# Antibody variants against a Bacillaceae DUF1398 domain-containing protein

Target sequence: MFMSNQPTVKALHEIIERRSTGKTSFAEFLEELAAIGIIQYDIDVATGQATYKGGGSELKTEPQVNFVISNQFNRNKALETIANITLPFLDFLKEIANAGIITYTVNITEKKAIYMGVNGDQIVEPLKI

Starting antibody Fv: VH: QVQLQESGPGLVKPSETLSLTCTVSGFSINDGGWHWVRQAPGKGLEWLGVIYSNGKTKYNTPFTSRLTISVDTSKNQFSLKLSSVTAADTAVYYCARQDGQYIDHWGQGTLVTVSS VL: EIVLTQSPDFQSVTPKEKVTITCRASQSVLGFLHWYQQKPDQSPKLLIKHASILESGIPSRFSGSGSGTDFTLTINSLEAEDAATYYCQQFLTTPLTFGQGTKLEIK

Here is the predicted structure of the unmutated complex.
Amino acid sequence: MFMSNQPTVKALHEIIERRSTGKTSFAEFLEELAAIGIIQYDIDVATGQATYKGGGSELKTEPQVNFVISNQFNRNKALETIANITLPFLDFLKEIANAGIITYTVNITEKKAIYMGVNGDQIVEPLKI
Amino acid sequence: QVQLQESGPGLVKPSETLSLTCTVSGFSINDGGWHWVRQAPGKGLEWLGVIYSNGKTKYNTPFTSRLTISVDTSKNQFSLKLSSVTAADTAVYYCARQDGQYIDHWGQGTLVTVSS
Amino acid sequence: EIVLTQSPDFQSVTPKEKVTITCRASQSVLGFLHWYQQKPDQSPKLLIKHASILESGIPSRFSGSGSGTDFTLTINSLEAEDAATYYCQQFLTTPLTFGQGTKLEIK
């Protein structure tokens, strides 16, 4: 019996498209990802590139931007920006880049968002689902 | 059921400050984003700026020195002040509600004429 | 700033015809592209969100497609009440921008 632990590229693209076009809530998006074996995804803050991970494989989206990451981690600025989830996506990325965040991870299994600063510090927030 | 209504003077003298208020009903101003958009006579739509429930604002680049958007949560209202107006600021001004990542409701619009 | 260019600027159309309006972004806006209808002397009204999702209460003759940089609004079998100016609008990044508008008139 063959069991695939890897998402099909087609299924993942369809899930991403439904989410990005507003057809699913964030909670539904995470449920759909989990259903095909995705356990987390990472966002490169400088580029907006997403990396979806599950079953020992990964899929990367296309980079969108080339933001400069601040050399200084600013926890309060990062927390203020994270609290405003209705910012346009690139505005959100630019603001956390200016706060010194280099990546963030949506951990689907643990229902957490993890923001990594240039200094090695991190901010862990529960997902709002 | 969400309704937005602009109010304020329809005539403003050059160099003075244009001041408008948007009254929101059917939804709390403590959620979402609250936009101002204008349309000069016979022209297209021009985004001016937004205020979010946490007080954060974003302004269109030409207006960063002249535009202030503020909120009064006790009255469920948000406001626009545009200083140092000229005839080029004559337009219909709309307030609008953001839900998610799109604007879903618009006010009726109010014409503001800048004239001596 | 992301520039949105609509085509055509103006079109005179006969009822029941299929109408296609395009919107091209100067850079990718992903699926953060929305369409608005503005009838004469009225405020804009949301037609289509996220390129392809009809807003509640919008007739099914309206449809949208595209992603990234190239987007299309289609009216299948135009009705007289569809005479209006149509705007695309991007919500990927501030400043938020609109296309210049496409005015439809009925012959």

The site on the DUF1398 protein centred on a loop, N84 to P88, and the helical residues F89, L90, D91 and E95 beyond it. In the starting design, the heavy chain met that loop and formed salt bridges with target D91 and E95. Light CDR3 lay along target P88 to D91, light CDR2 met a second patch at target S20 to K23, and light CDR1 reached target Q64.

Residues are numbered sequentially along each chain, not by an antibody scheme. All structures and binding effects here were computed rather than measured, so experiments might show something different.

1. The first design combined heavy S53K/K56L, and its predicted affinity was much higher than that of the start. In heavy CDR2, S53 had made no lasting contact, whereas K53 hydrogen-bonded through its backbone to target N84. Heavy L56 gave up the lysine's salt bridge to target E95, stayed against target L87 and also packed against N84. Heavy Q101 traded a hydrogen bond to the target T86 backbone for packing on that residue. This comparison alone could not divide the credit between the swaps. Both were kept in the template, the best design so far and the basis for the next.

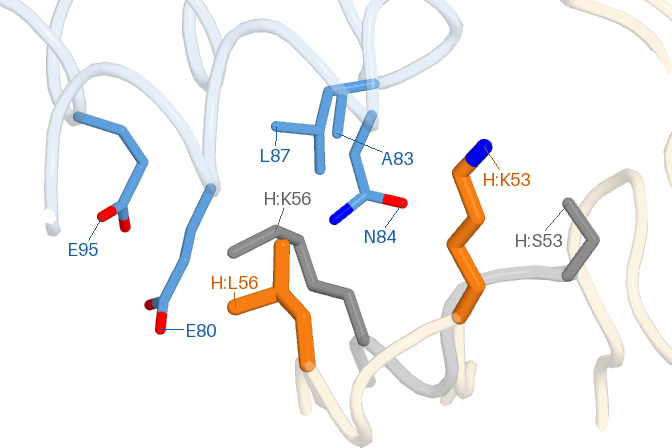
Heavy S53K/K56L near target N84, L87 and E95, with old side chains in gray, new ones in orange and target residues in blue. These views use one predicted model apiece and draw its polar contacts as dashes; the text goes by what most predictions agree on, which may be fewer bonds.

2. Light I53T raised predicted affinity. The isoleucine, in light CDR2, had rested against target G22, while the threonine hydrogen-bonded to the backbone of target T21 and G22. Threonine is branched like isoleucine but carries a hydroxyl, which probably suited this stretch of accessible backbone better than a pure hydrocarbon did. The swap joined the template.

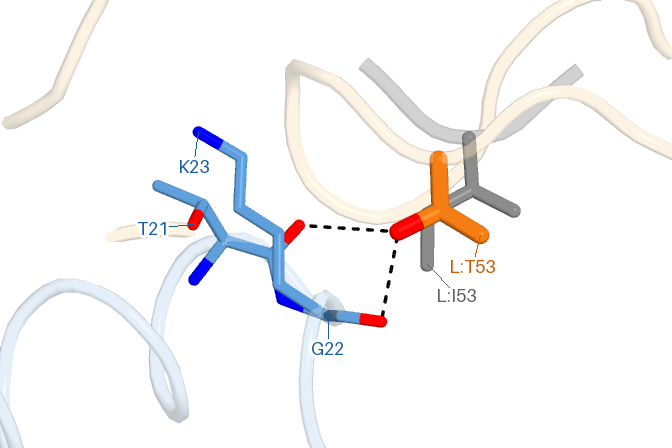
Light I53T beside target T21, G22 and K23.

3. With heavy L56Q, predicted affinity was lower. Glutamine kept the leucine's contact with target L87 and added hydrogen bonds to target N84 and E95, but heavy K53 lost its backbone bond to N84. Polar groups must shed water to pair at an interface, so the new bonds may not have repaid that cost and the lost bond. The template kept heavy L56.

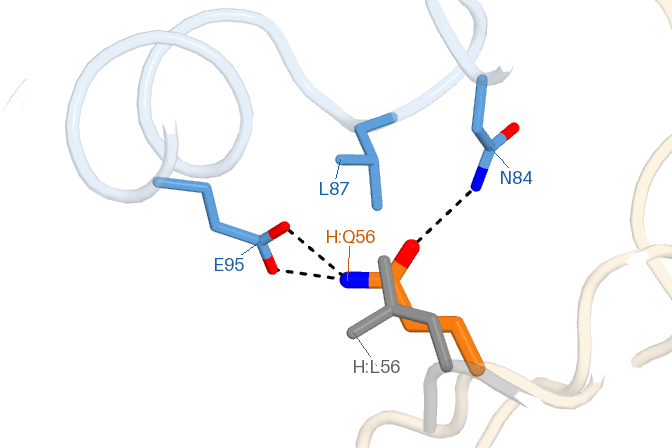
Heavy L56Q among target N84, L87 and E95.

4. Pairing heavy Y52L/light F91V gave much lower predicted affinity. In the template, heavy Y52 had lain against target L87 and light F91 against target P88. The variant could not be placed reliably on the target, so its contacts were unknown. Two smaller side chains plausibly covered the loop less well than two aromatic rings, although either swap might have caused most of the loss. Neither was kept.

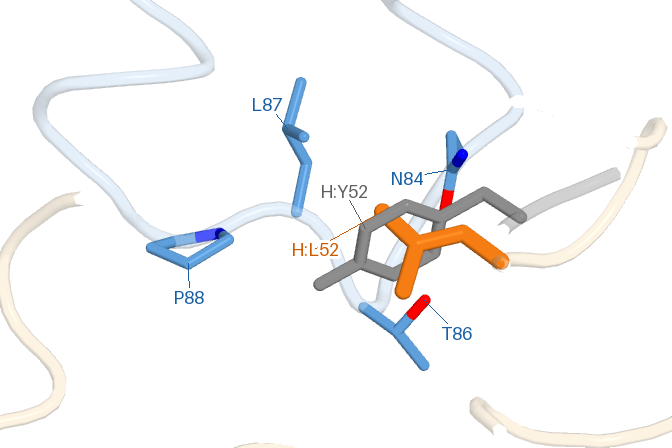
Heavy Y52L with target N84, T86, L87 and P88.

5. The next design carried heavy Y52F/G100K, and predicted affinity fell steeply. Heavy F52 still met target L87 and also reached T86 and P88. In heavy CDR3, G100 had only grazed target T86, and K100 did little more at I85 and T86. Heavy Q101 and light G31 gained hydrogen bonds to the target backbone at I85 and S20, respectively, while light T53 lost its bond to target T21. These contacts did not readily explain so large a drop. The missing tyrosine hydroxyl or the loss of glycine's flexibility might have contributed. The template stayed as it was.

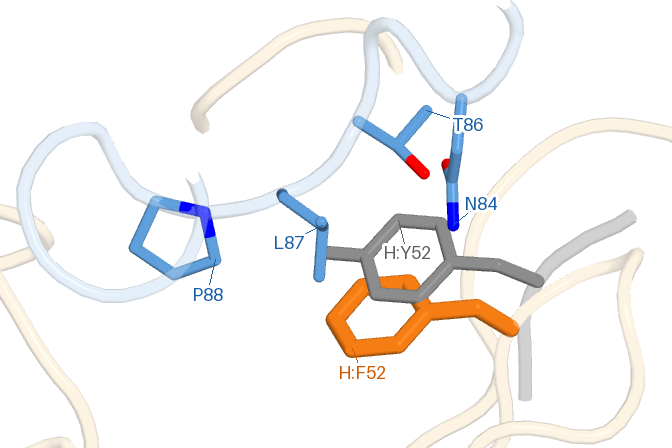
Heavy Y52F next to target N84 and T86 to P88.

6. For heavy L56M/light G31H, predicted affinity came out higher. Heavy M56 packed against target L87 just as leucine had. In light CDR1, G31 had scarcely reached target S20, whereas H31 lay against target S20 and T21 and hydrogen-bonded to E17. Nearby, light T53 exchanged its bond to the target G22 backbone for one to K23, and light H50 lost contact with target G22. The histidine's added reach offered a plausible explanation, but neither swap was tested alone. Both entered the template.

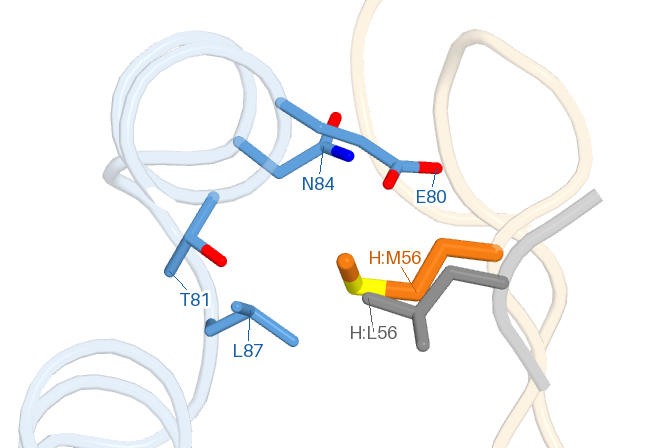
Heavy L56M near target E80, T81, N84 and L87.

7. Heavy K53S, a return to the starting residue, left predicted affinity far lower. The lysine had made a backbone hydrogen bond to target N84, and with serine no dependable binding pose emerged. This single swap showed that heavy K53 mattered greatly to the prediction, though the contacts did not say why. Serine has the same backbone groups, so the lysine side chain may have acted indirectly, through loop shape or charge. Heavy K53 stayed.

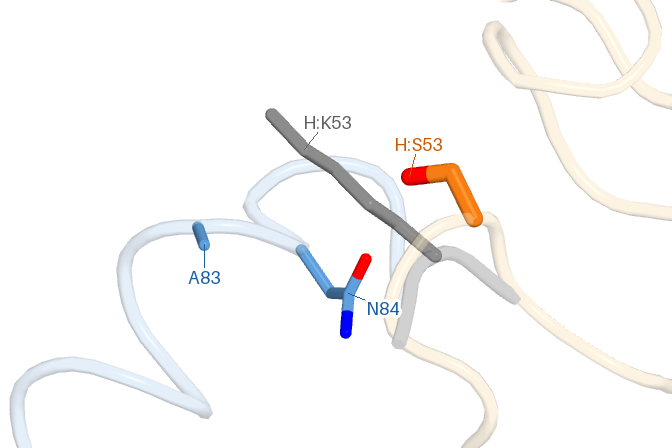
Heavy K53S laid onto the template's pose, beside target A83 and N84.

8. Heavy K53Y/G100S lowered predicted affinity sharply. The template's bond from heavy K53 to target N84 and the faint contact of heavy G100 with target T86 could not be followed, because the variant's placement was uncertain. Losing the lysine may have been enough, given design 7, so the serine's own effect remained unknown. Both swaps were set aside.

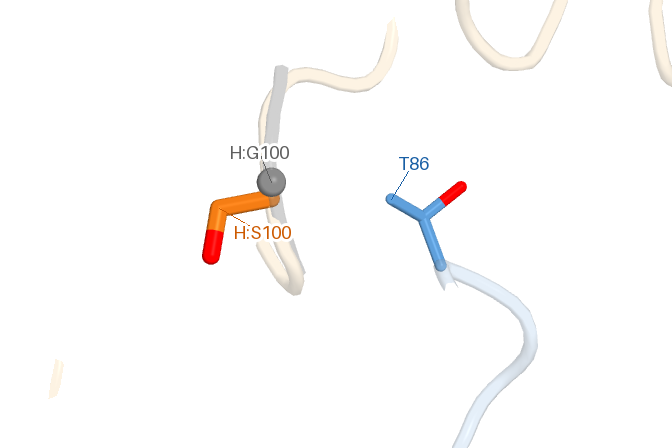
Heavy G100S overlaid on the template's pose, near target T86.

9. After light L92V, predicted affinity was about the same. Valine preserved both backbone-to-backbone hydrogen bonds with target F89 and L90 and still packed against L90, though no longer against F89. Light T93 lost its contact with target L90 and heavy K58 its salt bridge to target D91, while light H50 regained target G22. Backbone pairing thus seemed more important here than side-chain length. The template retained light L92.

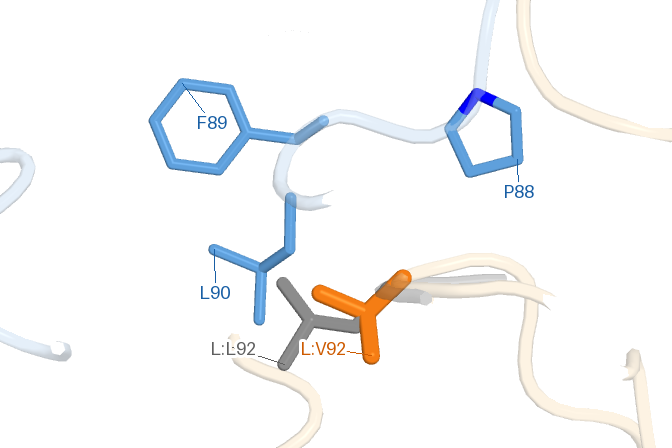
Light L92V alongside target P88, F89 and L90.

10. The design with heavy Y52F/light T94V had far lower predicted affinity. Heavy Y52 had packed against target N84 and L87, and light T94 had held target D91 through packing and both backbone and side-chain hydrogen bonds. No trustworthy pose was obtained for the variant. Each swap removed a hydroxyl while roughly preserving shape, which suggested that at least one of those groups mattered. Neither was carried forward.

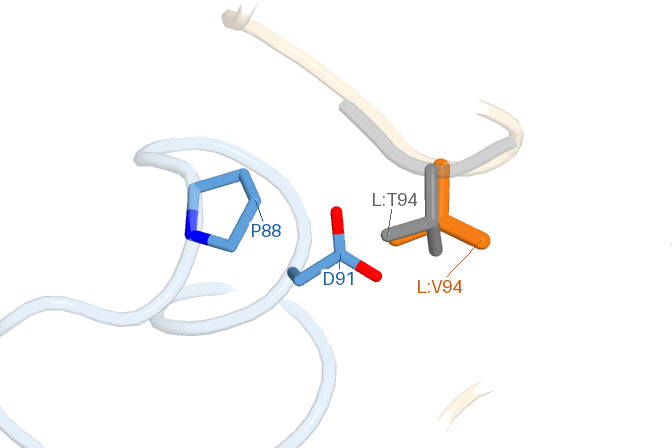
Light T94V placed on the template's pose, with target P88 and D91.

11. Light F32R/L96R brought a large fall in predicted affinity. Light F32 had rested on target F89, and light L96 had just brushed target P88. The arginines' contacts could not be assigned with confidence. Two long, charged side chains were probably a poor match for this nonpolar patch, although their separate effects were unknown. The template was unchanged.

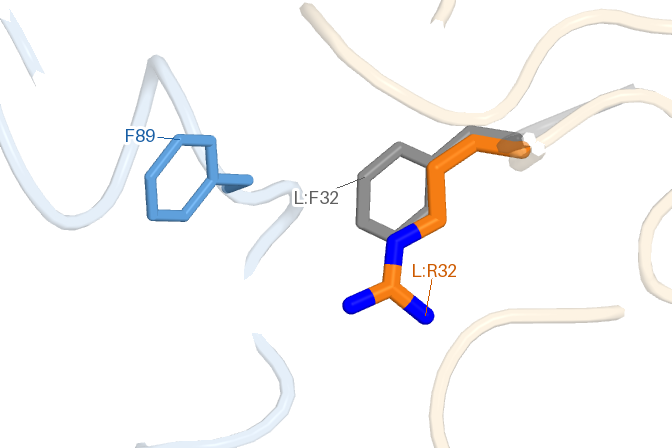
Light F32R superimposed on the template's pose, next to target F89.

12. Heavy K58S left predicted affinity essentially unchanged. The lysine, in heavy CDR2, had formed salt bridges with target D91 and E95, while serine made no persistent contact. Salt bridges near solvent often contribute little overall because water also stabilizes the separated charges, and that may have applied here. Heavy K58 remained in the template.

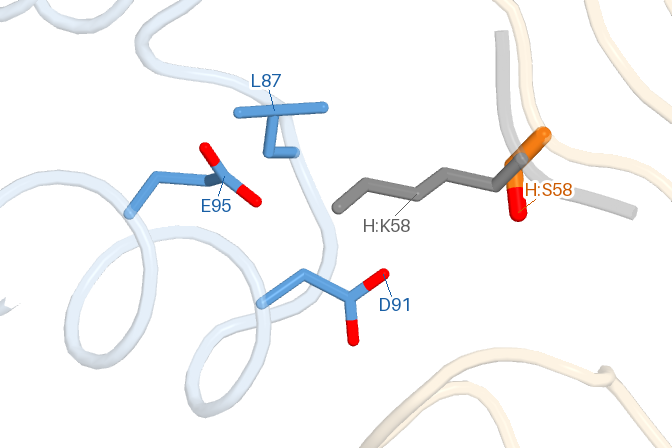
Heavy K58S with target L87, D91 and E95.

13. When heavy K53R/G100P was tried, predicted affinity was much lower. Arginine kept the positive charge but only skimmed target A83 and N84, without the backbone bond that heavy K53 had made. Heavy P100 stayed in marginal contact with target T86, as glycine had, and heavy Q101 gained a bond to that residue's backbone. Either the lost bond or proline's restriction of the loop could have been responsible. Both swaps were dropped.

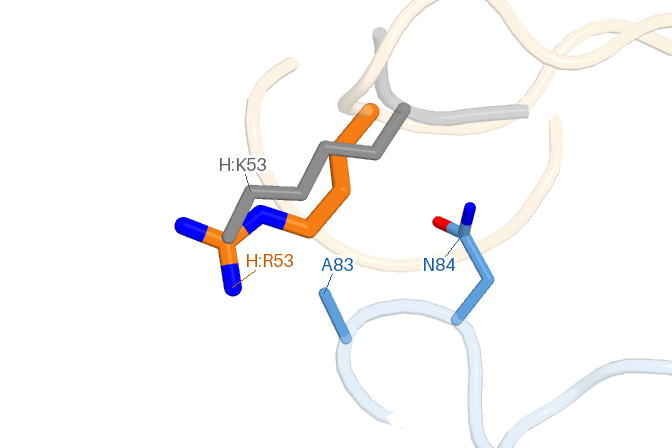
Heavy K53R close to target A83 and N84.

14. Heavy Q101E/light L30N resulted in lower predicted affinity. Heavy Q101 had packed against target T86 and hydrogen-bonded to the L87 backbone, whereas glutamate held no stable contact. At light position 30, a hydrogen bond to target Q64 replaced packing on it. Charged glutamate lacks glutamine's hydrogen-bond donor, which might explain its disengagement, but the light swap could also have contributed. The template took neither.

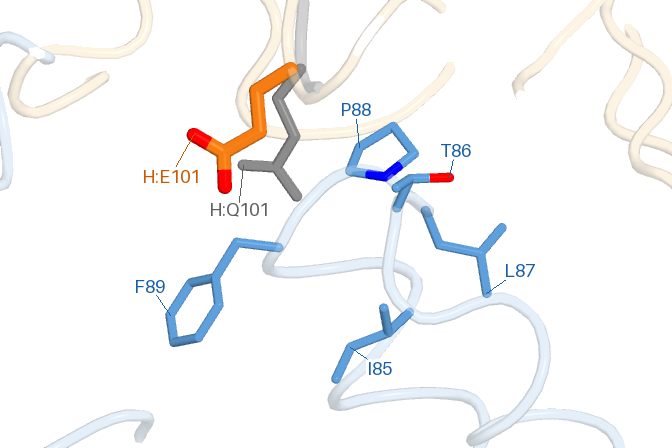
Heavy Q101E beside the target stretch from I85 to F89.

15. With light T94K alone, predicted affinity dropped far below the template's. Threonine had packed against target D91 and hydrogen-bonded to it, while the lysine variant had no reliable pose. A positive charge near an aspartate can look attractive, but this position apparently needed a compact side chain with a close fit. Light T94 was retained.

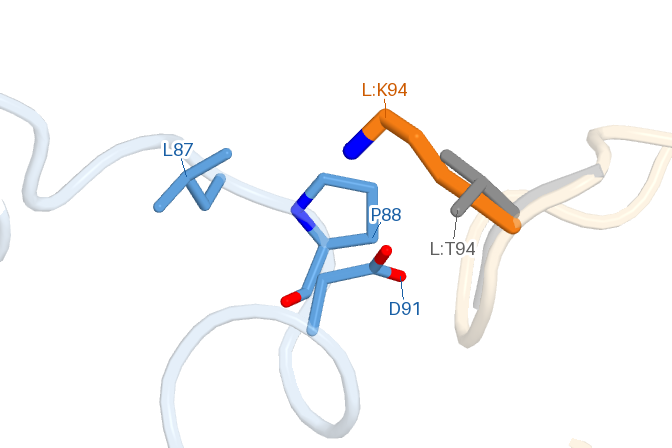
Light T94K laid onto the template's pose, near target L87, P88 and D91.

The best design overall was design 6, which differed from the start by heavy S53K/K56M and light G31H/I53T. Its predicted affinity was much higher than the start's, and its interface was modelled with confidence.

Its sequence: VH: QVQLQESGPGLVKPSETLSLTCTVSGFSINDGGWHWVRQAPGKGLEWLGVIYKNGMTKYNTPFTSRLTISVDTSKNQFSLKLSSVTAADTAVYYCARQDGQYIDHWGQGTLVTVSS VL: EIVLTQSPDFQSVTPKEKVTITCRASQSVLHFLHWYQQKPDQSPKLLIKHASTLESGIPSRFSGSGSGTDFTLTINSLEAEDAATYYCQQFLTTPLTFGQGTKLEIK

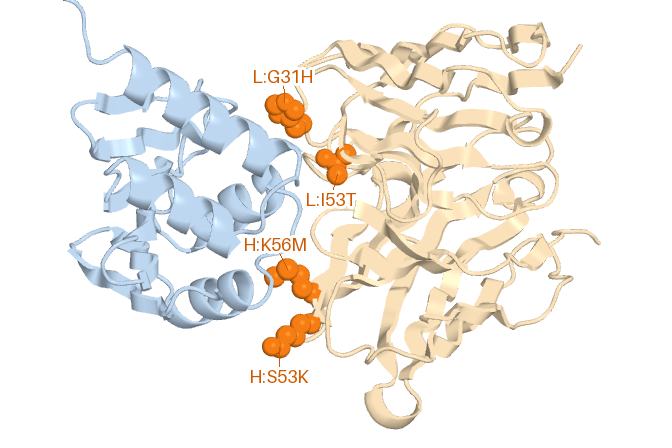
The whole final complex, with the target in pale blue, the antibody in pale orange and side chains that differ from the start as orange spheres.

At the target's N84 to P88 loop, the predictions favored lysine at heavy 53 and a nonpolar leucine or methionine at heavy 56, against target L87. They also supported keeping heavy Y52, G100 and Q101 and the aromatic light F32 and F91, although these were changed only in paired swaps. Along target F89 to D91, they favored backbone pairing at light 92 and a compact, hydrogen-bonding threonine at light 94. At the target's E17 to K23 patch, they preferred threonine to isoleucine at light 53 and, less certainly, histidine at light 31.

The predictions tolerated a shorter side chain at light 92 and the loss of the heavy K58 salt bridges. They argued against replacing heavy K53, putting glutamine at heavy 56, or bringing long, charged side chains up to target P88 through D91.